# Editing a minibinder along the strand edge of a PKD domain-containing protein

The binder covered an exposed strand edge and neighbouring loops of a PKD domain-containing protein, a surface mixing acidic and nonpolar side chains. The target sequence, possibly one domain of the protein, was: MTKDKPIINFNWKFGDDESETLTLDEKEVPEGFADSEFDLFIVPDGKDPVIHLTKGNGIALSDNNIKITCTRDRLANTKWKTASWALKITNTSNWRDTLCGGKITRYSYYPAERVEE

The starting minibinder, 79 residues long, was: SSSEEELTEEEARELARDLREFLRSKLEKMEEAMAEDPDIDPSRMYAVARFELGGGREYELGFNYLSAKRLLEALEAAA

Computed backbone of the complex, before any changes:
Amino acid sequence: MTKDKPIINFNWKFGDDESETLTLDEKEVPEGFADSEFDLFIVPDGKDPVIHLTKGNGIALSDNNIKITCTRDRLANTKWKTASWALKITNTSNWRDTLCGGKITRYSYYPAERVEE
Amino acid sequence: SSSEEELTEEEARELARDLREFLRSKLEKMEEAMAEDPDIDPSRMYAVARFELGGGREYELGFNYLSAKRLLEALEAAA
């Protein structure tokens, strides 16, 4: 049986700084978790560039919590409404695994007053 | 139906009990984290957890705090 990775979907708003928190069970924290490398890739549908978050640059660890922060600066001038994301962990033995992933959908609460000129 | 085998009522009750206990435990951990960091938005808090069904099958689950809380409430109401 192929094991599927957990799917977690985010709902973001255009123009906002975005922050999500992932909590792991103590039994599921890999050995060497704090010393592992973390890579979170956001792959937009369409032509906008991939957004890449790393530990200290969008990813912060606290005990069994992973805080993901994607600020306005990273999202500036992007037009995507949907993207796929995945969080990958590379342990100290250079073994990389996908912890979880899913979709991101972006919404607008404001009129698009700058759509045309 | 085309199912080869269906859960008995006893098996279904056991599964529901296990799921309730699992959700209570995970929600408690998430609530502890939010108490330690009041800036965490409950609607933006998720768990990645391993859930074991009877027979030793394991599932890796990702879930939102608010959705899990509503599911637990529904399971408790049905108990």

Its first strand paired with the target backbone at Thr21 and Thr23. Each design was made from, and compared with, the best so far, called the working design. However plausible, the structures and binding effects here were all predicted, not measured.

## Arg44→Pro

The binder's loop residue Arg44 formed salt bridges with target Glu18 and Glu20 and hydrogen-bonded to the backbone of Ser19 and Thr21. With proline, the design was expected to be a far weaker binder. No reliable pose emerged, plausibly because proline offers neither a positive charge nor a backbone NH.

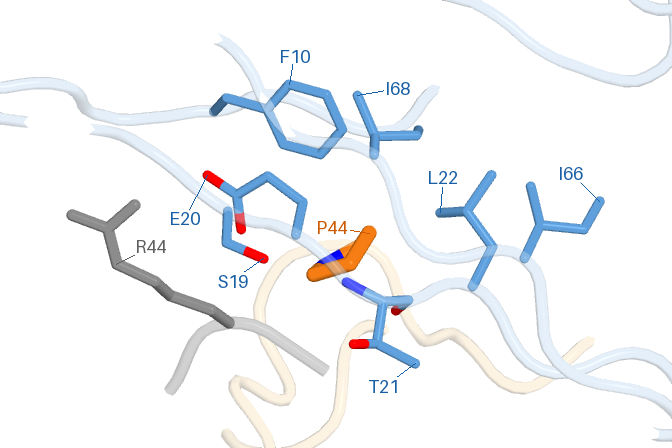
Arg44→Pro overlaid on the earlier pose near target Ser19, Glu20 and Thr21, with the old side chain gray, the new orange and target residues blue. In every panel, a dashed line is a polar contact in that particular model; some don't hold up in repeat predictions, and the text doesn't count them.

## Arg44→Phe

Phenylalanine replaced the same arginine beside the two target glutamates. A far weaker binder was again expected, and its placement was uncertain. Since phenylalanine keeps the backbone NH, the missing charge was the likelier common cause.

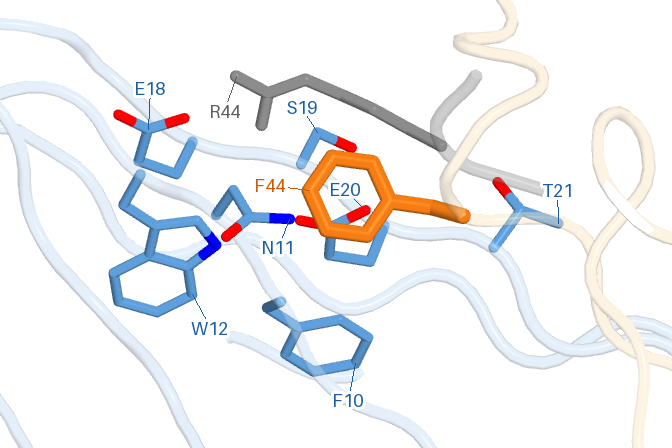
Arg44→Phe overlaid on the earlier pose near target Glu18 and Glu20.

## Tyr46→Leu

Tyr46, on the binder's first strand, lay against target Ile8, Phe10, Glu20 and Leu22 and hydrogen-bonded to the Asn9 backbone. Leucine was expected to make a much weaker binder. The complex could not be modelled with confidence, suggesting that this patch needed a flat ring beyond mere hydrophobicity.

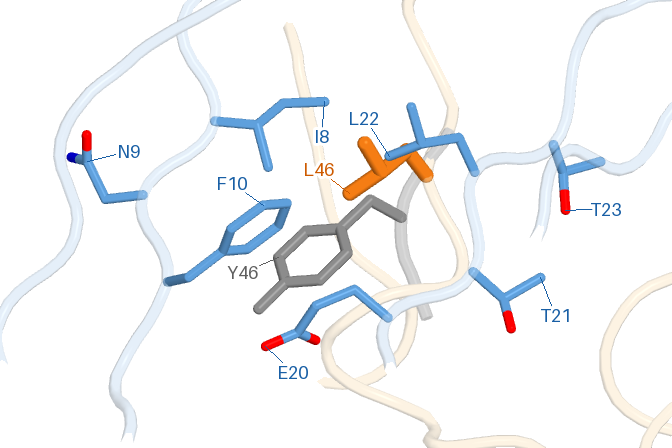
Tyr46→Leu overlaid on the earlier pose near target Ile8, Phe10 and Leu22.

## Ile40→Met

Ile40, in a binder loop, rested on target Thr21. The methionine version was expected to be a weaker binder. It had no dependable pose, and one small contact did not explain why.

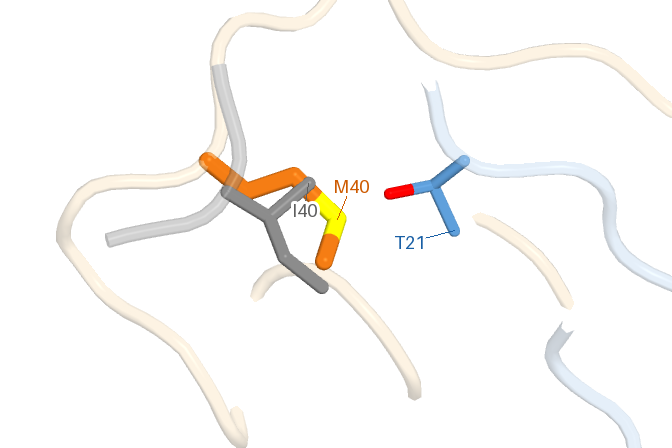
Ile40→Met beside target Thr21.

## Glu60→Met

On the binder's second strand, Glu60 touched target Lys3 and Pro6. This design was expected to be a far stronger binder and became the working design. Met60 lay against target Pro6 and Glu28, while binder Val48 gained a backbone hydrogen bond to target Asp25. An uncharged side chain probably suited the proline ring and avoided repelling nearby acids.

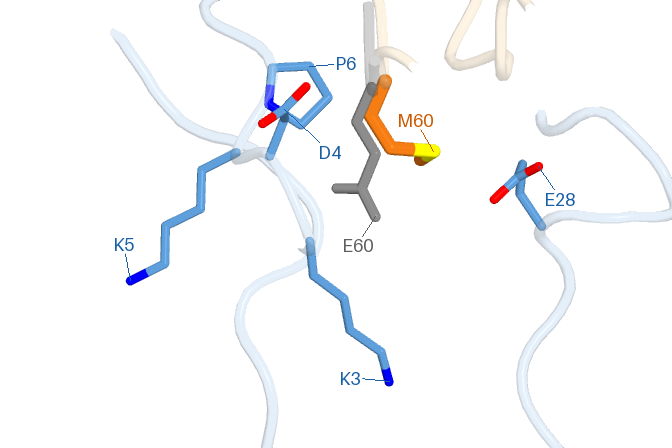
Glu60→Met among target Lys3, Pro6 and Glu28.

## Glu58→Val

Binder Glu58, also on the second strand, had no lasting contact with the target. Expected binding was essentially unchanged, so the edit was dropped. Valine did not engage the target either.

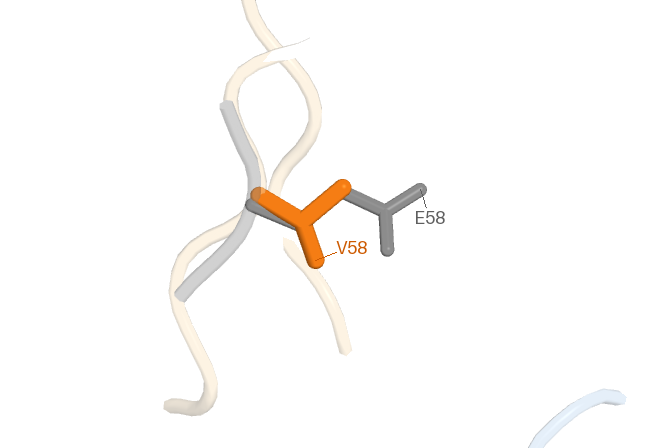
Glu58→Val, with no target residue close enough to draw.

## Leu61→Tyr

Binder Leu61 only grazed target Pro6. Tyrosine was expected to give an equally strong binder and was not kept. The ring remained peripheral, though binder Lys26 now leaned on target Asp25.

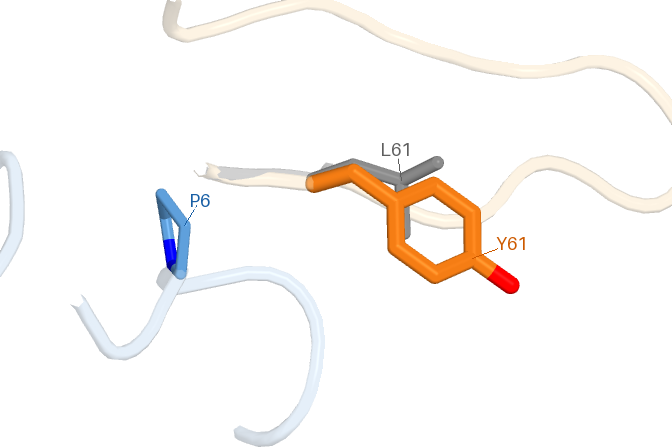
Leu61→Tyr beside target Pro6.

## Arg50→Tyr

In the working design, Arg50 on the first strand formed a salt bridge with target Glu28. The expectation for tyrosine was a far weaker binder. No convincing pose remained, perhaps because the charge pair had secured this end of the strand.

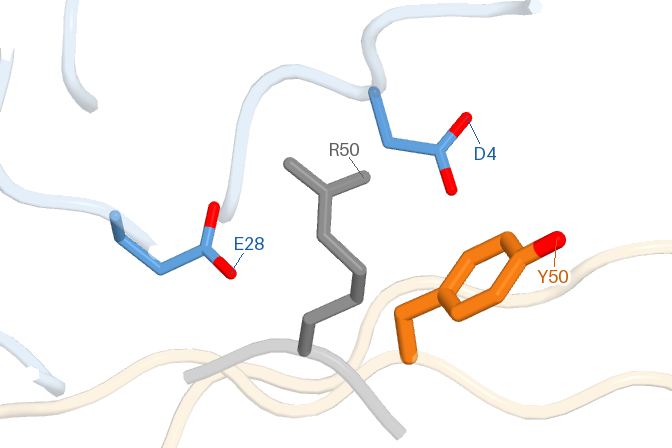
Arg50→Tyr overlaid on the earlier pose near target Asp4 and Glu28.

## Asp37→Glu/Met45→Ser/Tyr46→Leu

Binder Asp37 brushed target Lys67, Met45 lay on target Thr21, and Tyr46 covered the nonpolar patch. Together the edits were expected to yield a much weaker binder. The pose became uncertain, as it had with Leu46 alone, so the other two edits could not be judged.

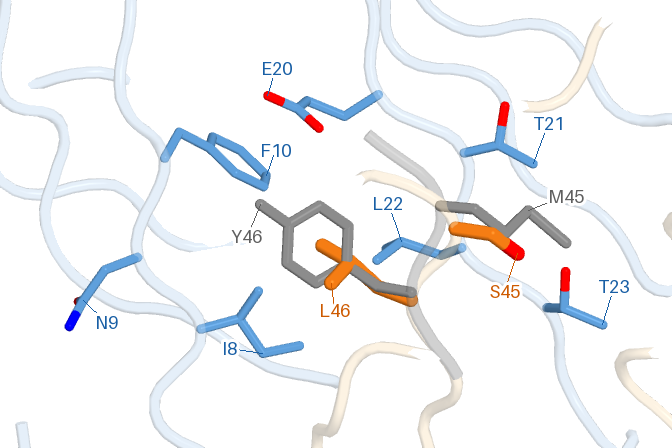
Met45→Ser and Tyr46→Leu near target Phe10, Thr21 and Leu22.

## Lys29→Thr/Met30→Gln/Tyr59→Arg

On the binder's first helix, Lys29 and Met30 skimmed target Asp25 and Thr23 respectively, while Tyr59 on the second strand made no persistent contact. The result was expected to be a far weaker binder. None of the new residues held the target, the binder shifted, and its Arg50 stopped packing against target Glu28. Disturbed packing within the binder was possible, but no single edit could be blamed.

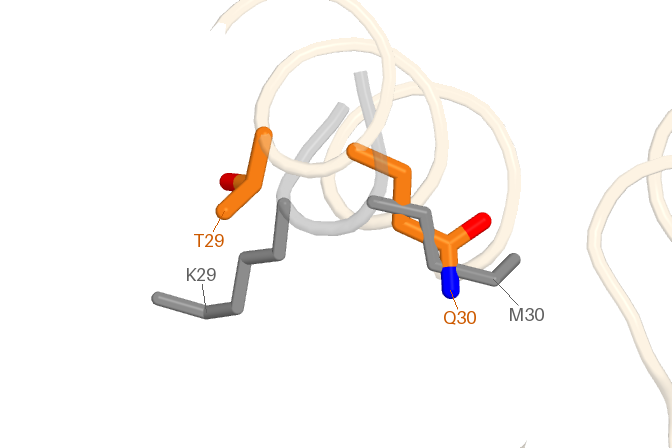
Lys29→Thr and Met30→Gln, with the old binder overlaid on the new pose and no target residue close enough to draw.

## Arg50→Glu

This edit reversed the charge of the binder residue paired with target Glu28. A weaker binder was expected. Glu50 sat close to that glutamate, presumably trading attraction for repulsion, although the contacts did not explain why tyrosine had fared worse.

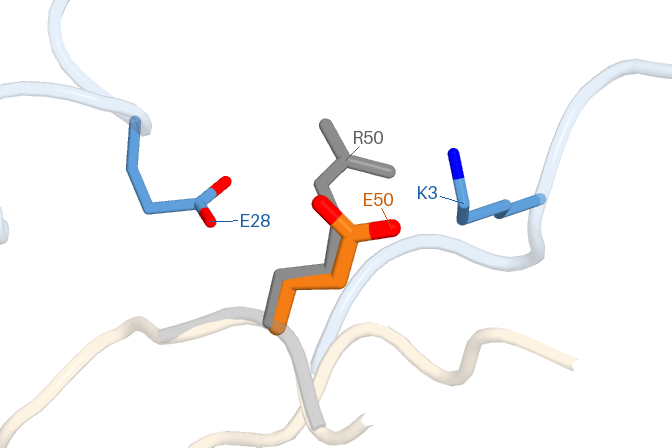
Arg50→Glu near target Lys3 and Glu28.

## Tyr46→Leu with Met60 present

Binder Tyr46 still covered target Ile8, Phe10 and Leu22. Once more, leucine was expected to produce a far weaker binder. No trustworthy pose appeared, so Met60 evidently could not compensate for the missing ring.

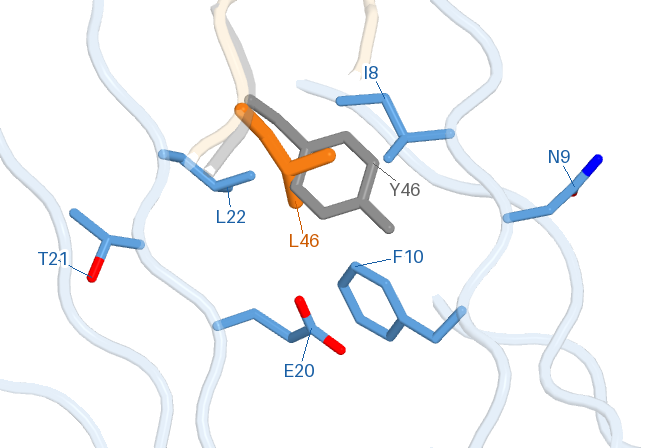
Tyr46→Leu near target Ile8, Phe10 and Leu22.

## Ala47→Tyr

Ala47, on the first strand, scarcely reached target Ile8 and Thr23. The tyrosine design was expected to be a stronger binder and took over as the working design. Tyr47 spread across target Thr23 and Asp25 and hydrogen-bonded to the aspartate, apparently using surface that alanine had left bare.

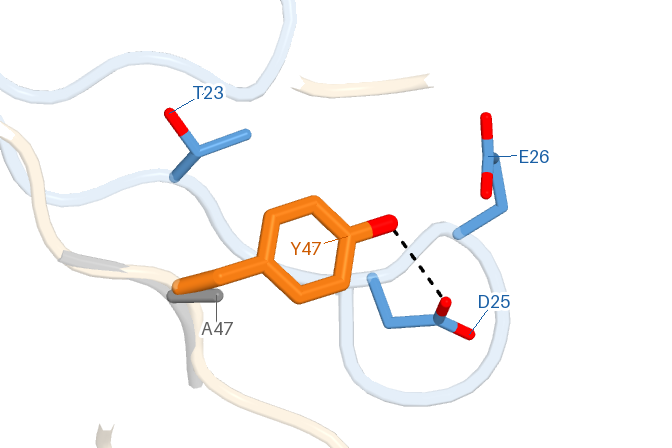
Ala47→Tyr near target Thr23 and Asp25.

## Tyr46→His/Tyr47→Phe/Arg50→Thr

These binder positions held, respectively, the nonpolar patch, target Thr23 and Asp25, and target Glu28. The combination was expected to be a weaker binder. His46 kept the packing and hydrogen-bonded to target Glu20, consistent with a preference for rings. Phe47 lost the hydrogen bond to Asp25, and Thr50 replaced the Glu28 salt bridge with hydrogen bonds. Either loss might have contributed.

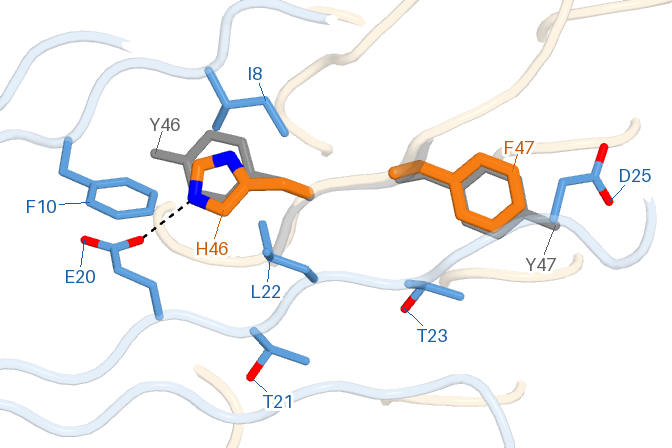
Tyr46→His and Tyr47→Phe near target Phe10, Glu20 and Asp25.

## Ala33→Ile/Val48→Ile/Met60→Phe

Ala33, on the binder's first helix, grazed target Asn65. Val48 touched target Pro6 and Leu24, and Met60 touched Pro6 and Glu28. Expected to be a stronger binder, this became the working design. Ile48 contacted target Ile8, Leu24 and Cys100, Phe60 added target Lys5, and Ile33 stayed marginal. Fuller nonpolar packing probably helped, though the credit could not be divided.

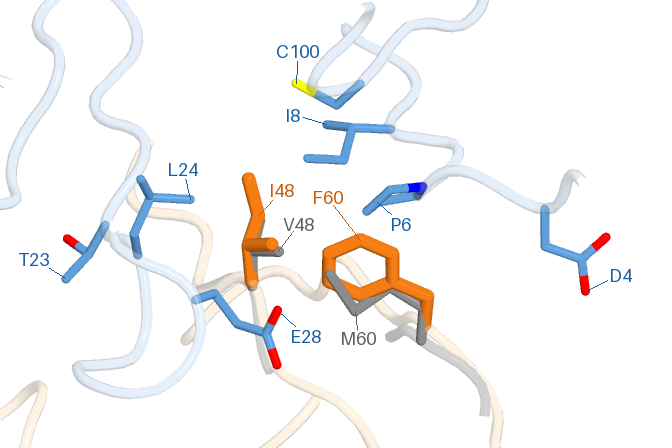
Val48→Ile and Met60→Phe near target Pro6, Ile8, Leu24 and Cys100.

## Ile33→Asn/Tyr47→Asn/Ile48→Glu

Binder Ile33 skirted target Thr23 and Asn65, Tyr47 bonded to target Asp25, and Ile48 sat against target Ile8, Leu24 and Cys100. A much weaker binder was expected from these edits. The pose was unresolved. Burying a carboxylate at position 48 seemed the likeliest cost, but that edit was never tested alone.

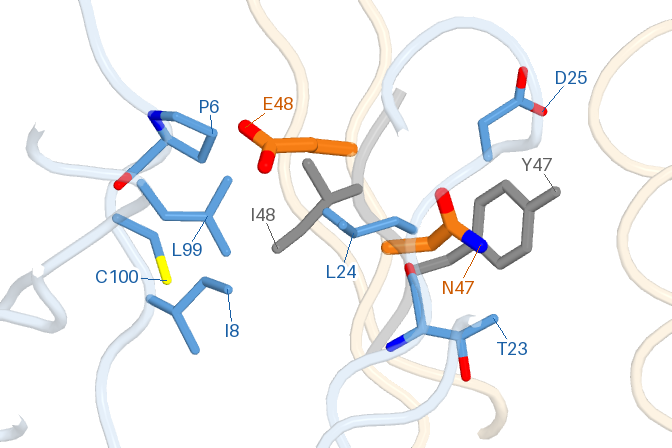
Tyr47→Asn and Ile48→Glu overlaid on the earlier pose near target Ile8, Leu24 and Asp25.

## Arg44→Lys/Tyr47→Ser/Phe60→Val

Binder Arg44 bridged target Glu18 and Glu20, Tyr47 covered target Thr23 and Asp25, and Phe60 met target Lys5, Pro6 and Glu28. This design was expected to be neither a stronger nor a weaker binder, and was set aside. Lys44 kept both salt bridges, supporting the importance of charge there, and Val60 still reached Pro6 and Glu28. Ser47 lost Asp25, but new packing by binder Lys26 and Ile33 may have compensated.

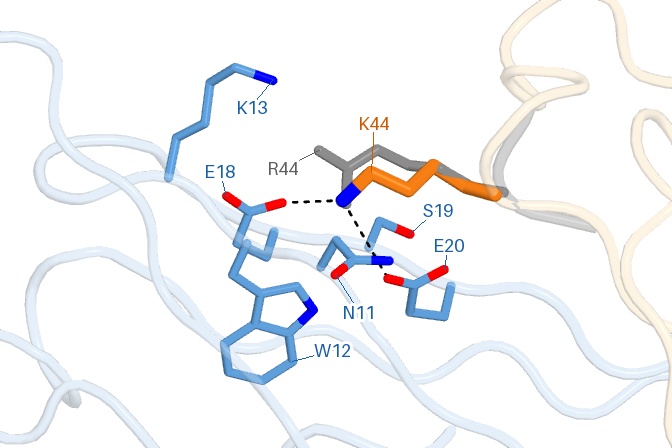
Arg44→Lys near target Glu18 and Glu20.

## Ser25→Glu

Ser25, on the binder's first helix, had no stable target contact. Glutamate left expected binding about the same and was not adopted. It too stayed clear of the target, though binder Lys29 gained a salt bridge to target Glu26.

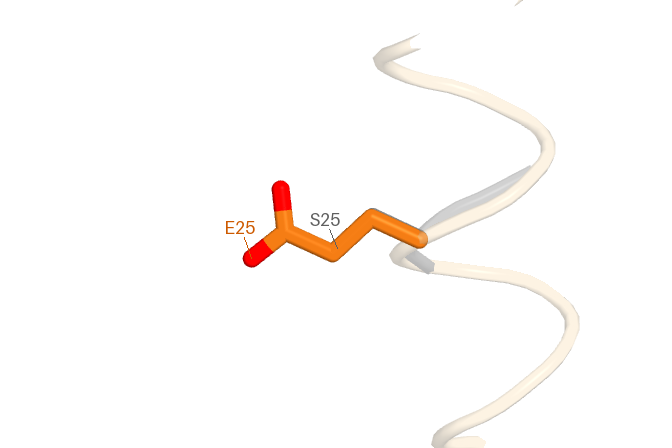
Ser25→Glu, with no target residue close enough to draw.

## What the target wants from a binder

The best design carried Ala33→Ile/Ala47→Tyr/Val48→Ile/Glu60→Phe. It had a confidently modelled interface and was expected to be a far stronger binder than the start. Its sequence was: SSSEEELTEEEARELARDLREFLRSKLEKMEEIMAEDPDIDPSRMYYIARFELGGGREYFLGFNYLSAKRLLEALEAAA

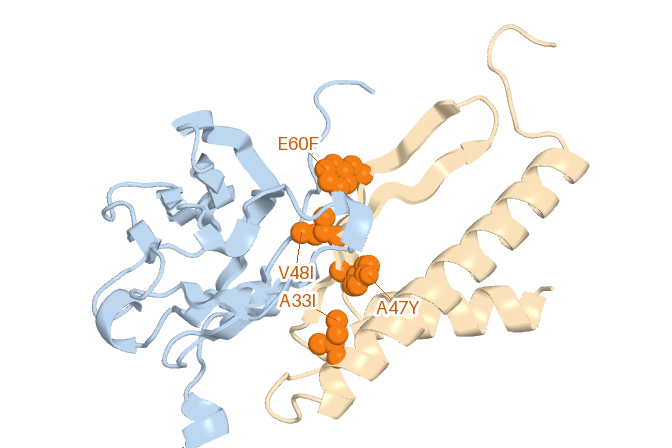
The whole final complex, with the target pale blue, the binder pale orange and side chains differing from the start as orange spheres.

The predictions favored a binder strand paired with the target backbone at Thr21, Thr23 and Asp25, with a positive charge at each end: arginine or lysine at 44 for target Glu18 and Glu20, and arginine at 50 for target Glu28. Between them, they favored an aromatic ring at 46 over target Ile8, Phe10 and Leu22, and a branched nonpolar residue at 48 against target Leu24 and Cys100. Tyrosine at 47 helped, though it was not indispensable. Position 60 was best uncharged and nonpolar, facing target Pro6.

The predictions argued against removing either positive charge, against leucine at 46 or methionine at 40, and against acids at 50, 60 and probably 48. Single edits at the peripheral positions 25, 58 and 61 offered no predicted gain.